Antibody edits against the phage SP-beta YorD domain protein

The target is a YorD domain-containing protein from the Bacillus bacteriophage SP-beta, and the sequence used here may be just one domain of it. The site combines strands, helices and loops, with a mix of aromatic and charged side chains.

Target sequence: MKWIYKYDGKFNYLPGEEIEIEEEADIPKGYTDVRPQDGLYNGKYNEEKRAWYESATQAYIDSLQPKPLPPSEIDLLKHQNADLLQQLAESEKRVEEQSKTISELIMLLNEKEVI

The binder is an antibody Fv, starting from: VH: QVQLQQSDAELVKPGASVKISCKASGYTYTDPYMHWVKQKPEQGLEWIGYIRLSNGDTKYNEKFKGKATLTADKSSSTAYMQLNSLTSEDSAVYFCKMISPIYWGQGTTLTVSS VL: DIVMTQSQKFMSTSLGNRVSVTCKASQNVDDVLAWFQQKPGQSPKTLIYSATLRHSGVPDRFTGSGSGTDFTLTINNVQSEDLAEYFCQQSKNDPQTFGGGTKLEIK

Predicted structure:
């Protein structure tokens, strides 16, 4: 027994229309034994290549941006900690750069005997 | 918008069983497959298997046959994974995942402690 | 089983740089490969599917390339929020398998 996957007259995948047939049975018109790959938004079947491809545009895909799940308290705290650690690292780099700039200015003023 | 909501963290003793749930919501159509993935620190990610929500058909990674049992309730769009004969090796975070398109649940932490 | 190898466990870069994370399959997986981002304590987020296609809401600075056995995730103009672990997954053959991950640090 094997699963076969249905597509319509425009070759669009029809999920939930899969049927099981004998391994050696002829595949009916409008079906394929090629499994659609993971991740497809709007799968289309190419009969010549015997392959599924993505027919959704990137604009359509981007319009489907998922709404975040409500985080657990622990998830929220972990997210906040990661953000704070990144902010701290950036602030420490900025302070180090400012300190170097100040040191260079002091050295330049020293060279000109101003200070 | 698609959401996969998993059941809460579990703390259990060795030899017990646990049943983790994954409820799908926000679809205008049914994703036919729900996958399960195990994640241990430093050991990475392992695919456990899948269940087809429409009819309950399953496929398992041989490593997890006898350990995991996948079931589904189509009317509530909820998949379940039961883990049996728990040992410390089963302590991990378990994820459910849909594949058309790919969405992950938030994870369920299982701790097996004597 | 198909072994997915990410040879670089750790990478460091600076903001604005370009980095490339590699993934090698032990057998041909065609384009049936996904890339995920995972931050500490969070579930994975899908970046790329079918080797090269961006998932919903993923910035275009993330690009995937390759087919067959050699795959690359490229992050252009690295941002501070890109601090994460990145891993690949093949789903061409069962059992589906994952790469070991690459941790990206931002200097």
């Amino acid at each position: 027994m094997k699963w076969i996957y249905k597509y319509d007259g425009k070759f669009n995948y029809l999920p939930g229309e899969e049927i099981e047939i004998e391994e050696e049975a002829d595949i009916p018109k409008g079906y394929t034994d090629v499994r659609p790959q993971d991740g497809l938004y709007n799968g289309k079947y190419n009969e010549e290549k015997r392959a599924w491809y993505e027919s959704a545009t990137q604009a359509y895909i981007d319009s489907l941006q998922p709404k975040p799940l409500p985080p657990s308290e622990i998830d929220l705290l972990k997210h906040q900690n990661a953000d704070l650690l990144q902010q701290l690292a950036e602030s420490e780099k900025r302070v180090e750069e400012q300190s170097k700039t100040i040191s260079e200015l002091i050295m330049l003023l020293n060279e000109k005997e101003v200070i | 918008q698609v959401q996969l909501q998993q059941s809460d963290a579990e703390l259990v003793k060795p030899g017990a069983s646990v049943k983790i749930s994954c409820k799908a919501s926000g679809y205008t159509y049914t994703d036919p497959y729900m996958h399960w993935v195990k994640q241990k620190p430093e050991q990475g990610l392992e695919w456990i298997g899948y269940i087809r929500l429409s009819n309950g058909d399953t496929k398992y990674n041989e490593k997890f046959k006898g350990k995991a049992t996948l079931t589904a309730d189509k009317s509530s769009s909820t998949a379940y994974m039961q883990l049996n004969s728990l040992t410390s090796e089963d302590s991990a975070v378990y994820f459910c995942k849909m594949i058309s398109p790919i969405y992950w649940g938030q994870g369920t932490t299982l701790t097996v402690s004597s | 089983d198909i072994v997915m190898t990410q040879s670089q466990k750790f990478m460091s870069t600076s903001l604005g740089n370009r980095v490339s994370v590699t993934c090698k399959a032990s057998q041909n997986v065609d384009d049936v490969l996904a890339w995920f981002q995972q931050k500490p304590g969070q579930s994975p987020k899908t970046l790329i599917y079918s080797a090269t296609l961006r998932h919903s809401g993923v910035p275009d600075r993330f690009t995937g390339s390759g087919s067959g056995t050699d795959f690359t995730l490229t992050i252009n103009n690295v941002q501070s929020e890109d601090l994460a672990e990145y891993f690949c997954q093949q789903s061409k053959n069962d059992p589906q398998t994952f790469g070991g991950g690459t941790k990206l640090e931002i200097k």

Numbering is sequential along each chain, and binder residues are marked heavy or light. All structures and binding effects are computed, not measured. Each design is compared with the parent sequence, the best so far. The first parent has no reliably placed pose on the target.

Design 1. What happens with I to K at heavy position 99 (CDR-H3) and S to F at light position 56 (CDR-L2)?

Result: Predicted binding is about the same, and the parent stays. A pose does emerge, with light F56 against target Y41, I61, Q65 and P66. Heavy K99 forms a salt bridge with target D38 and a backbone hydrogen bond with G39, but lies near the positive R35, so attraction and repulsion may offset each other.

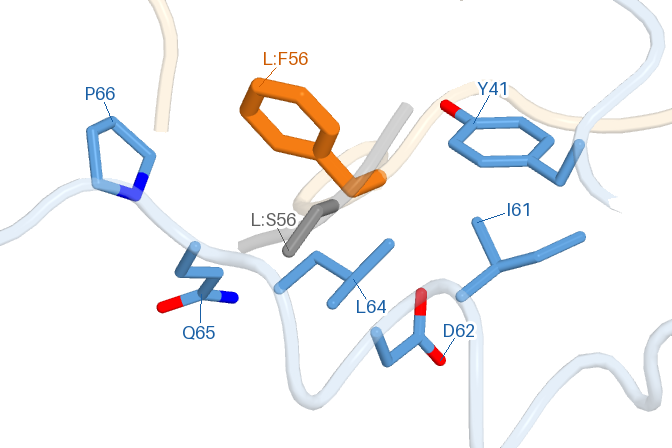
S to F at light 56 near target Y41, I61, Q65 and P66, with the old side chain gray, the new one orange and target residues blue. Each close-up shows one of several predicted models, with close polar atoms joined by dashes; only those that persist from model to model count as bonds in the text.

Design 2. What about R to E at heavy position 52 (CDR-H2) and I to V at heavy position 99?

Result: The pair is predicted to leave binding largely unchanged and is not kept. One edit reverses a charge and the other trims a hydrophobic side chain, but the antibody still finds no dependable placement.

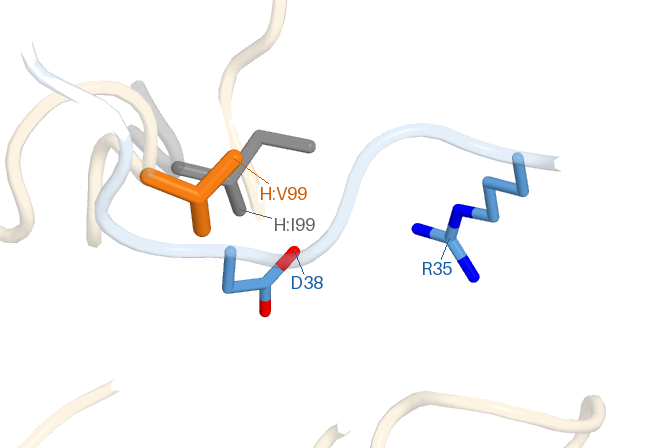
I to V at heavy 99, with target R35 and D38.

Design 3. How do I to P at heavy position 102 (CDR-H3) and R to L at light position 54 (CDR-L2) fare?

Result: They are predicted to impair binding and are dropped. Proline restricts the backbone and leucine removes a charge, but with the pose uncertain, contacts cannot explain the loss.

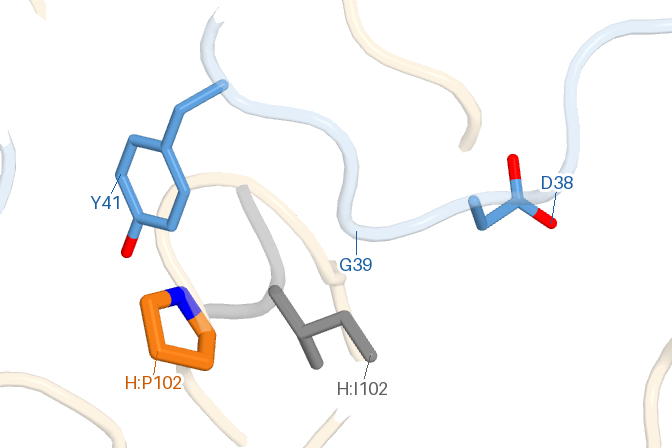
I to P at heavy 102, with target D38, G39 and Y41.

Design 4. What follows from Y to D at heavy position 103 (CDR-H3) and S to F at light position 50 (CDR-L2)?

Result: This pair is also predicted to impair binding, so the parent stands. One loop loses an aromatic ring and another gains one, with no trustworthy pose to show which matters.

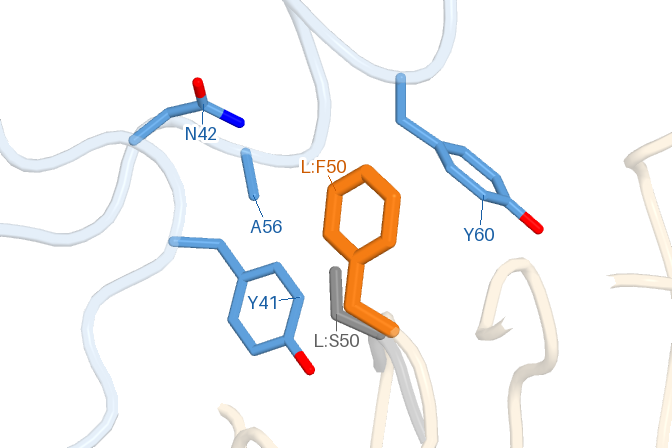
S to F at light 50, with target Y41, N42, A56 and Y60.

Design 5. What do I to D at heavy position 99 and P to E at heavy position 101 do?

Result: Predicted binding is impaired, and both edits are discarded. Two added acids in CDR-H3 may suit this acid-rich target poorly, though the placement is too uncertain to confirm that.

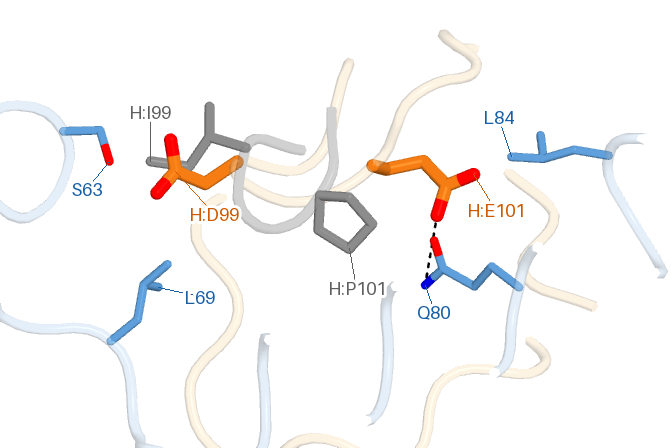
I to D at heavy 99 and P to E at heavy 101, with target S63, L69, Q80 and L84.

Design 6. What is the effect of Y to I at heavy position 33 (CDR-H1) and L to T at light position 53 (CDR-L2)?

Result: The parent remains, as this design is predicted to impair binding. Both side chains shrink and branch near the backbone, but there are no reliable contacts to interpret.

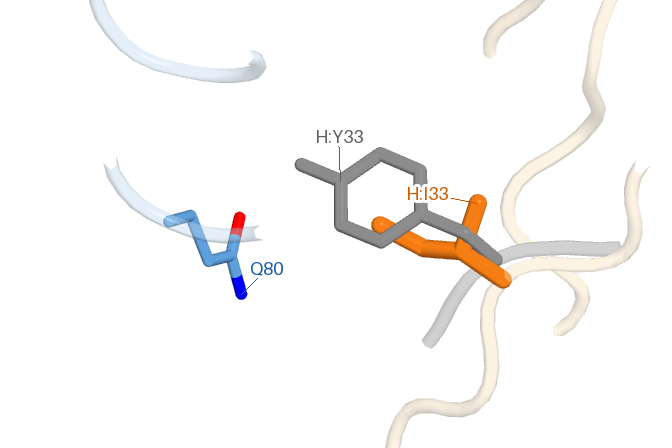
Y to I at heavy 33, with target Q80.

Design 7. What comes of I to F at heavy position 99 and P to V at heavy position 101?

Result: These edits are predicted to impair binding and are set aside. CDR-H3 gains bulk and loses proline's constraint, while the pose remains unresolved.

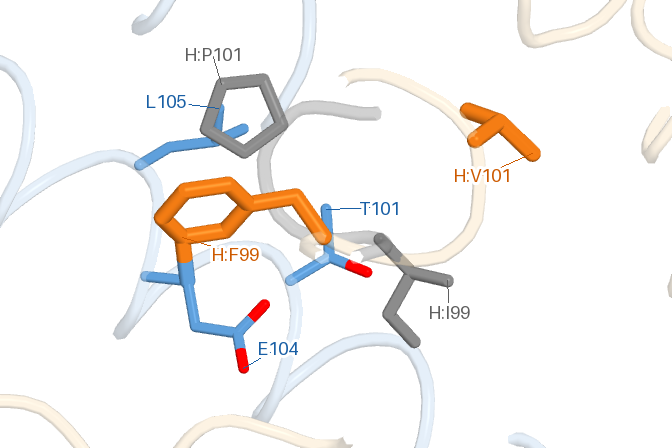
I to F at heavy 99 and P to V at heavy 101, with target T101, E104 and L105.

Design 8. How about V to I at light position 32 (CDR-L1) and D to Y at light position 94 (CDR-L3)?

Result: Together they are predicted to impair binding, so neither is kept. Both side chains grow and a negative charge disappears. Without a settled pose, the cause is unclear.

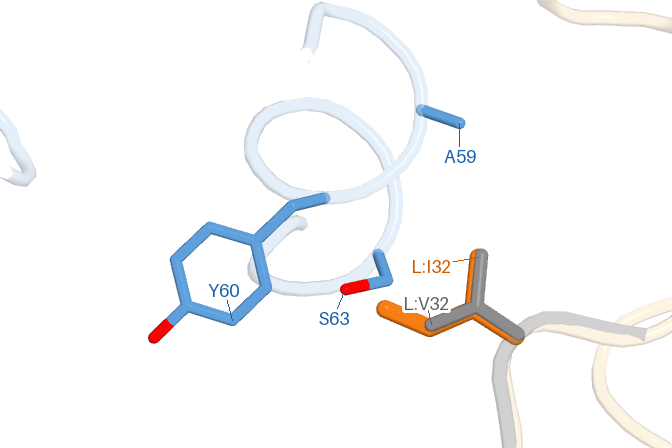
V to I at light 32, with target A59, Y60 and S63.

Design 9. What happens with D to N at heavy position 57 (CDR-H2) and I to S at heavy position 99?

Result: The pair is predicted to improve binding and gives the new parent sequence. The antibody now has a defined pose. Heavy N57 rests against target W3, while heavy S99 touches target D38 and makes a backbone-to-backbone hydrogen bond with G39. Losing an acid near target E18 may help, as may a small, uncharged residue beside D38, but the two edits cannot be separated.

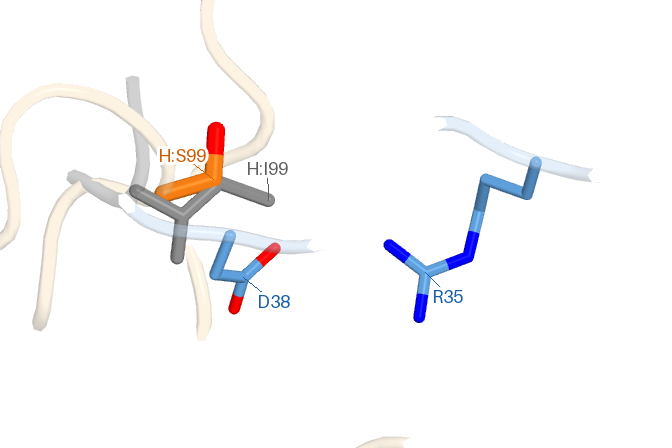
I to S at heavy 99, with target R35 and D38.

Design 10. What does R to S at light position 54 do?

Result: Predicted binding hardly changes, and the edit is not adopted. Light R54 touches target Q58 and hydrogen bonds to it through its own backbone, whereas serine has no lasting contact. Elsewhere, heavy N57 gains a hydrogen bond to target E18 and heavy Y50 leaves target R35. The Q58 contact appears dispensable.

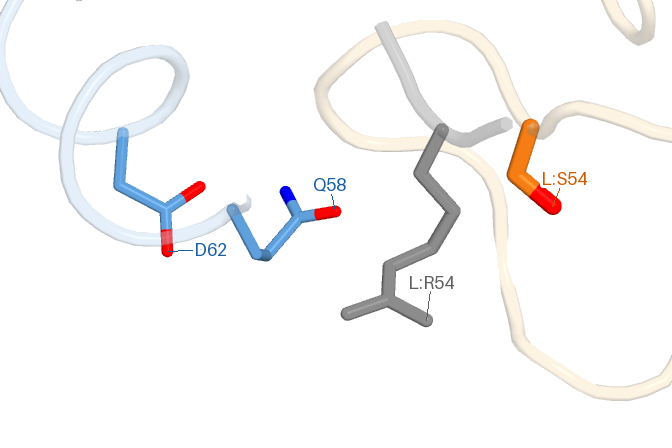
R to S at light 54, with target Q58 and D62.

Design 11. What follows from Y to F at heavy position 33?

Result: This edit is predicted to improve binding and is carried forward. The tyrosine leans on target R35, while phenylalanine only grazes Y5, Y13, E18 and R35, so its own contacts do not explain the gain. Heavy N55 and N57 gain hydrogen bonds to the target's G16 backbone and E18, respectively. Heavy D31 loses its bond to G16, and heavy R52 its packing against E18. Removing the hydroxyl may let these loops settle more favorably.

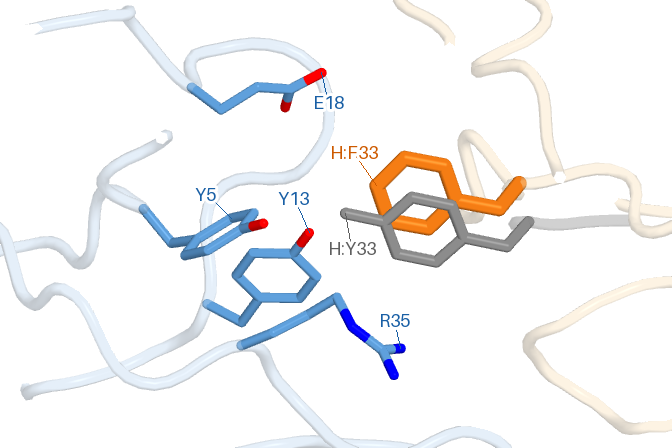
Y to F at heavy 33, with target Y5, Y13, E18 and R35.

Design 12. How do S to K at heavy position 99 and S to I at heavy position 100 fare?

Result: They are predicted to impair binding severely and are dropped. Heavy K99 keeps serine's contacts with target D38 and G39 but brings positive charge near R35. Heavy I100 meets target Y13 and gives up serine's hydrogen bond to the G39 backbone. The pose moves, and heavy F33 and Y50 reach target W3, but heavy H35 loses target D38 and heavy D31 loses P15. Lysine was tolerated in design 1, so the lost hydroxyl at heavy 100 is a plausible cause, though it is not tested alone.

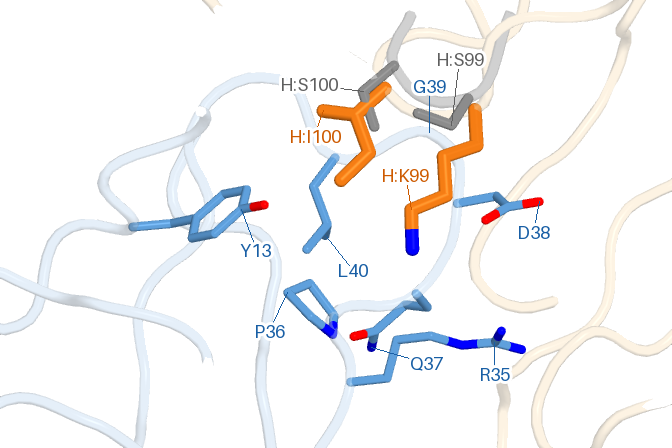
S to K at heavy 99 and S to I at heavy 100, with target Y13, R35, D38 and G39.

Design 13. What is the effect of S to R at light position 91 (CDR-L3)?

Result: Predicted binding is greatly impaired, so the serine stays. The backbone of light S91 hydrogen bonds to target R35, and with arginine the antibody no longer holds a clear pose. A long, positive side chain probably crowds and repels R35.

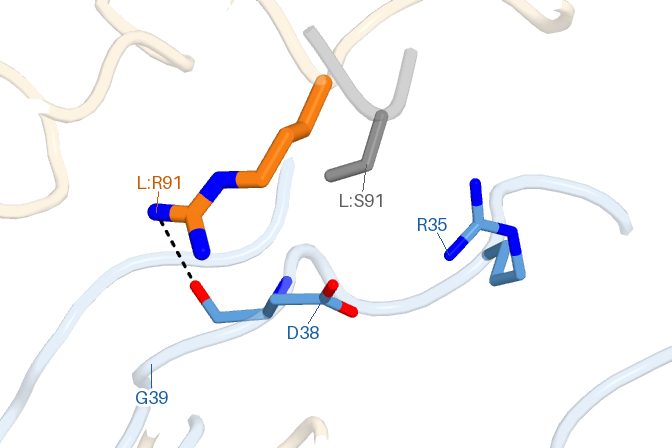
S to R at light 91, with target R35, D38 and G39.

Design 14. What about Y to F at light position 49, in the framework?

Result: The edit is predicted to make little difference to binding, and the parent is retained. Either ring lies against target G39, L40 and Y41. The hydrogen bond to target E54 goes, while heavy K97 gains a salt bridge with target D38. The hydroxyl seems optional, or its loss is compensated.

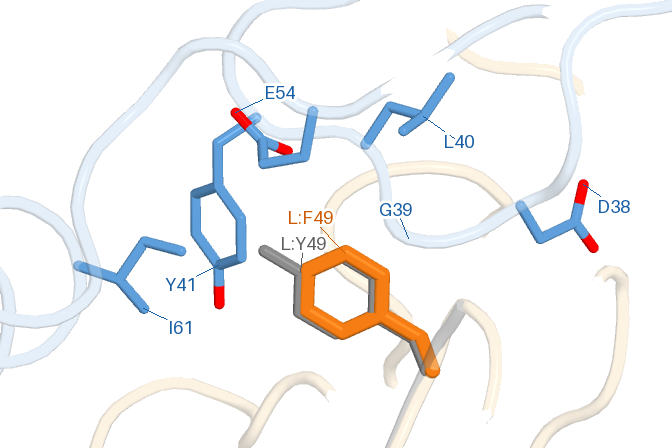
Y to F at light 49, with target G39, L40, Y41 and E54.

Design 15. What comes of N to L at heavy position 57 and I to R at heavy position 102?

Result: The pair is predicted to impair binding sharply and is discarded. In the parent, heavy N57 touches target W3 and hydrogen bonds to E18, and heavy I102 covers target D38 and G39. After the edits, the pose becomes uncertain. Leucine's side chain cannot hydrogen bond and arginine may fit poorly in isoleucine's place, so either could be responsible.

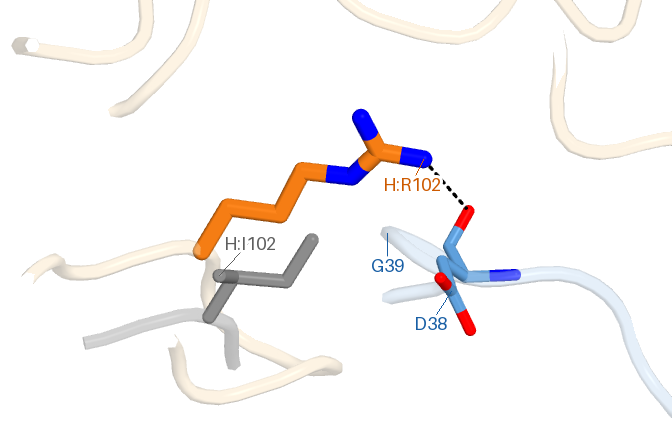
I to R at heavy 102, with target D38 and G39.

Design 16. What do Y to F at heavy position 50 (CDR-H2) and V to I at light position 32 do?

Result: They are predicted to improve binding, and both are kept. Heavy F50 retains tyrosine's contact with target R35 and adds W3, while light I32 touches target Q37 as valine does. Heavy F33 and K59 also reach target W3, and light P40 meets target L85, although heavy H35 and S99 lose packing against D38. Closer packing around W3 may explain the gain, but neither edit is isolated. The light 32 edit also appears in design 8, with a different partner, parent and outcome.

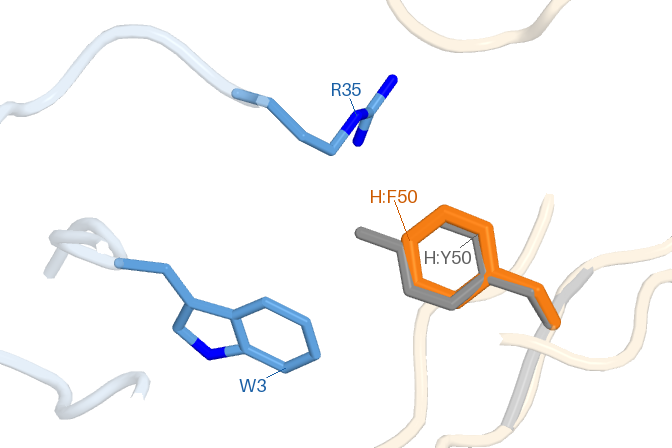
Y to F at heavy 50, with target W3 and R35.

Design 16 is the best overall, with a confidently modelled interface and much better predicted binding than the start. Its new residues are heavy F33, F50, N57 and S99, and light I32.

Final sequence: VH: QVQLQQSDAELVKPGASVKISCKASGYTYTDPFMHWVKQKPEQGLEWIGFIRLSNGNTKYNEKFKGKATLTADKSSSTAYMQLNSLTSEDSAVYFCKMSSPIYWGQGTTLTVSS VL: DIVMTQSQKFMSTSLGNRVSVTCKASQNVDDILAWFQQKPGQSPKTLIYSATLRHSGVPDRFTGSGSGTDFTLTINNVQSEDLAEYFCQQSKNDPQTFGGGTKLEIK

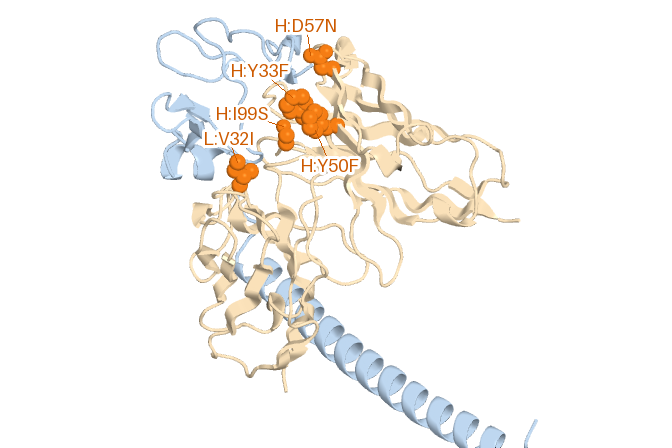
The final complex, with the target pale blue, the binder pale orange and side chains that differ from the start as orange spheres.

The predictions favor phenylalanines at heavy 33 and 50 against target W3, with neutral, polar heavy N57 beside them. Heavy N55, N57 and R52 all engage target E18. Along the target loop from Q37 to Y41, they favor small serines at heavy 99 and 100 that hydrogen bond to the backbone, heavy H35 bonding to D38, and hydrophobic cover from heavy I102, light I32 and an aromatic ring at light 49. Target R35 is met by the backbone of light S91 and the negative charge of light D94. Light framework contacts with target L85, Q86 and K93 remain untested by edits.

Above all, the predictions argue against bulky positive side chains near target R35. They also discourage giving up the hydrogen-bonding side chains at heavy 57 and 100, or placing arginine at heavy 102, though that evidence comes from paired edits.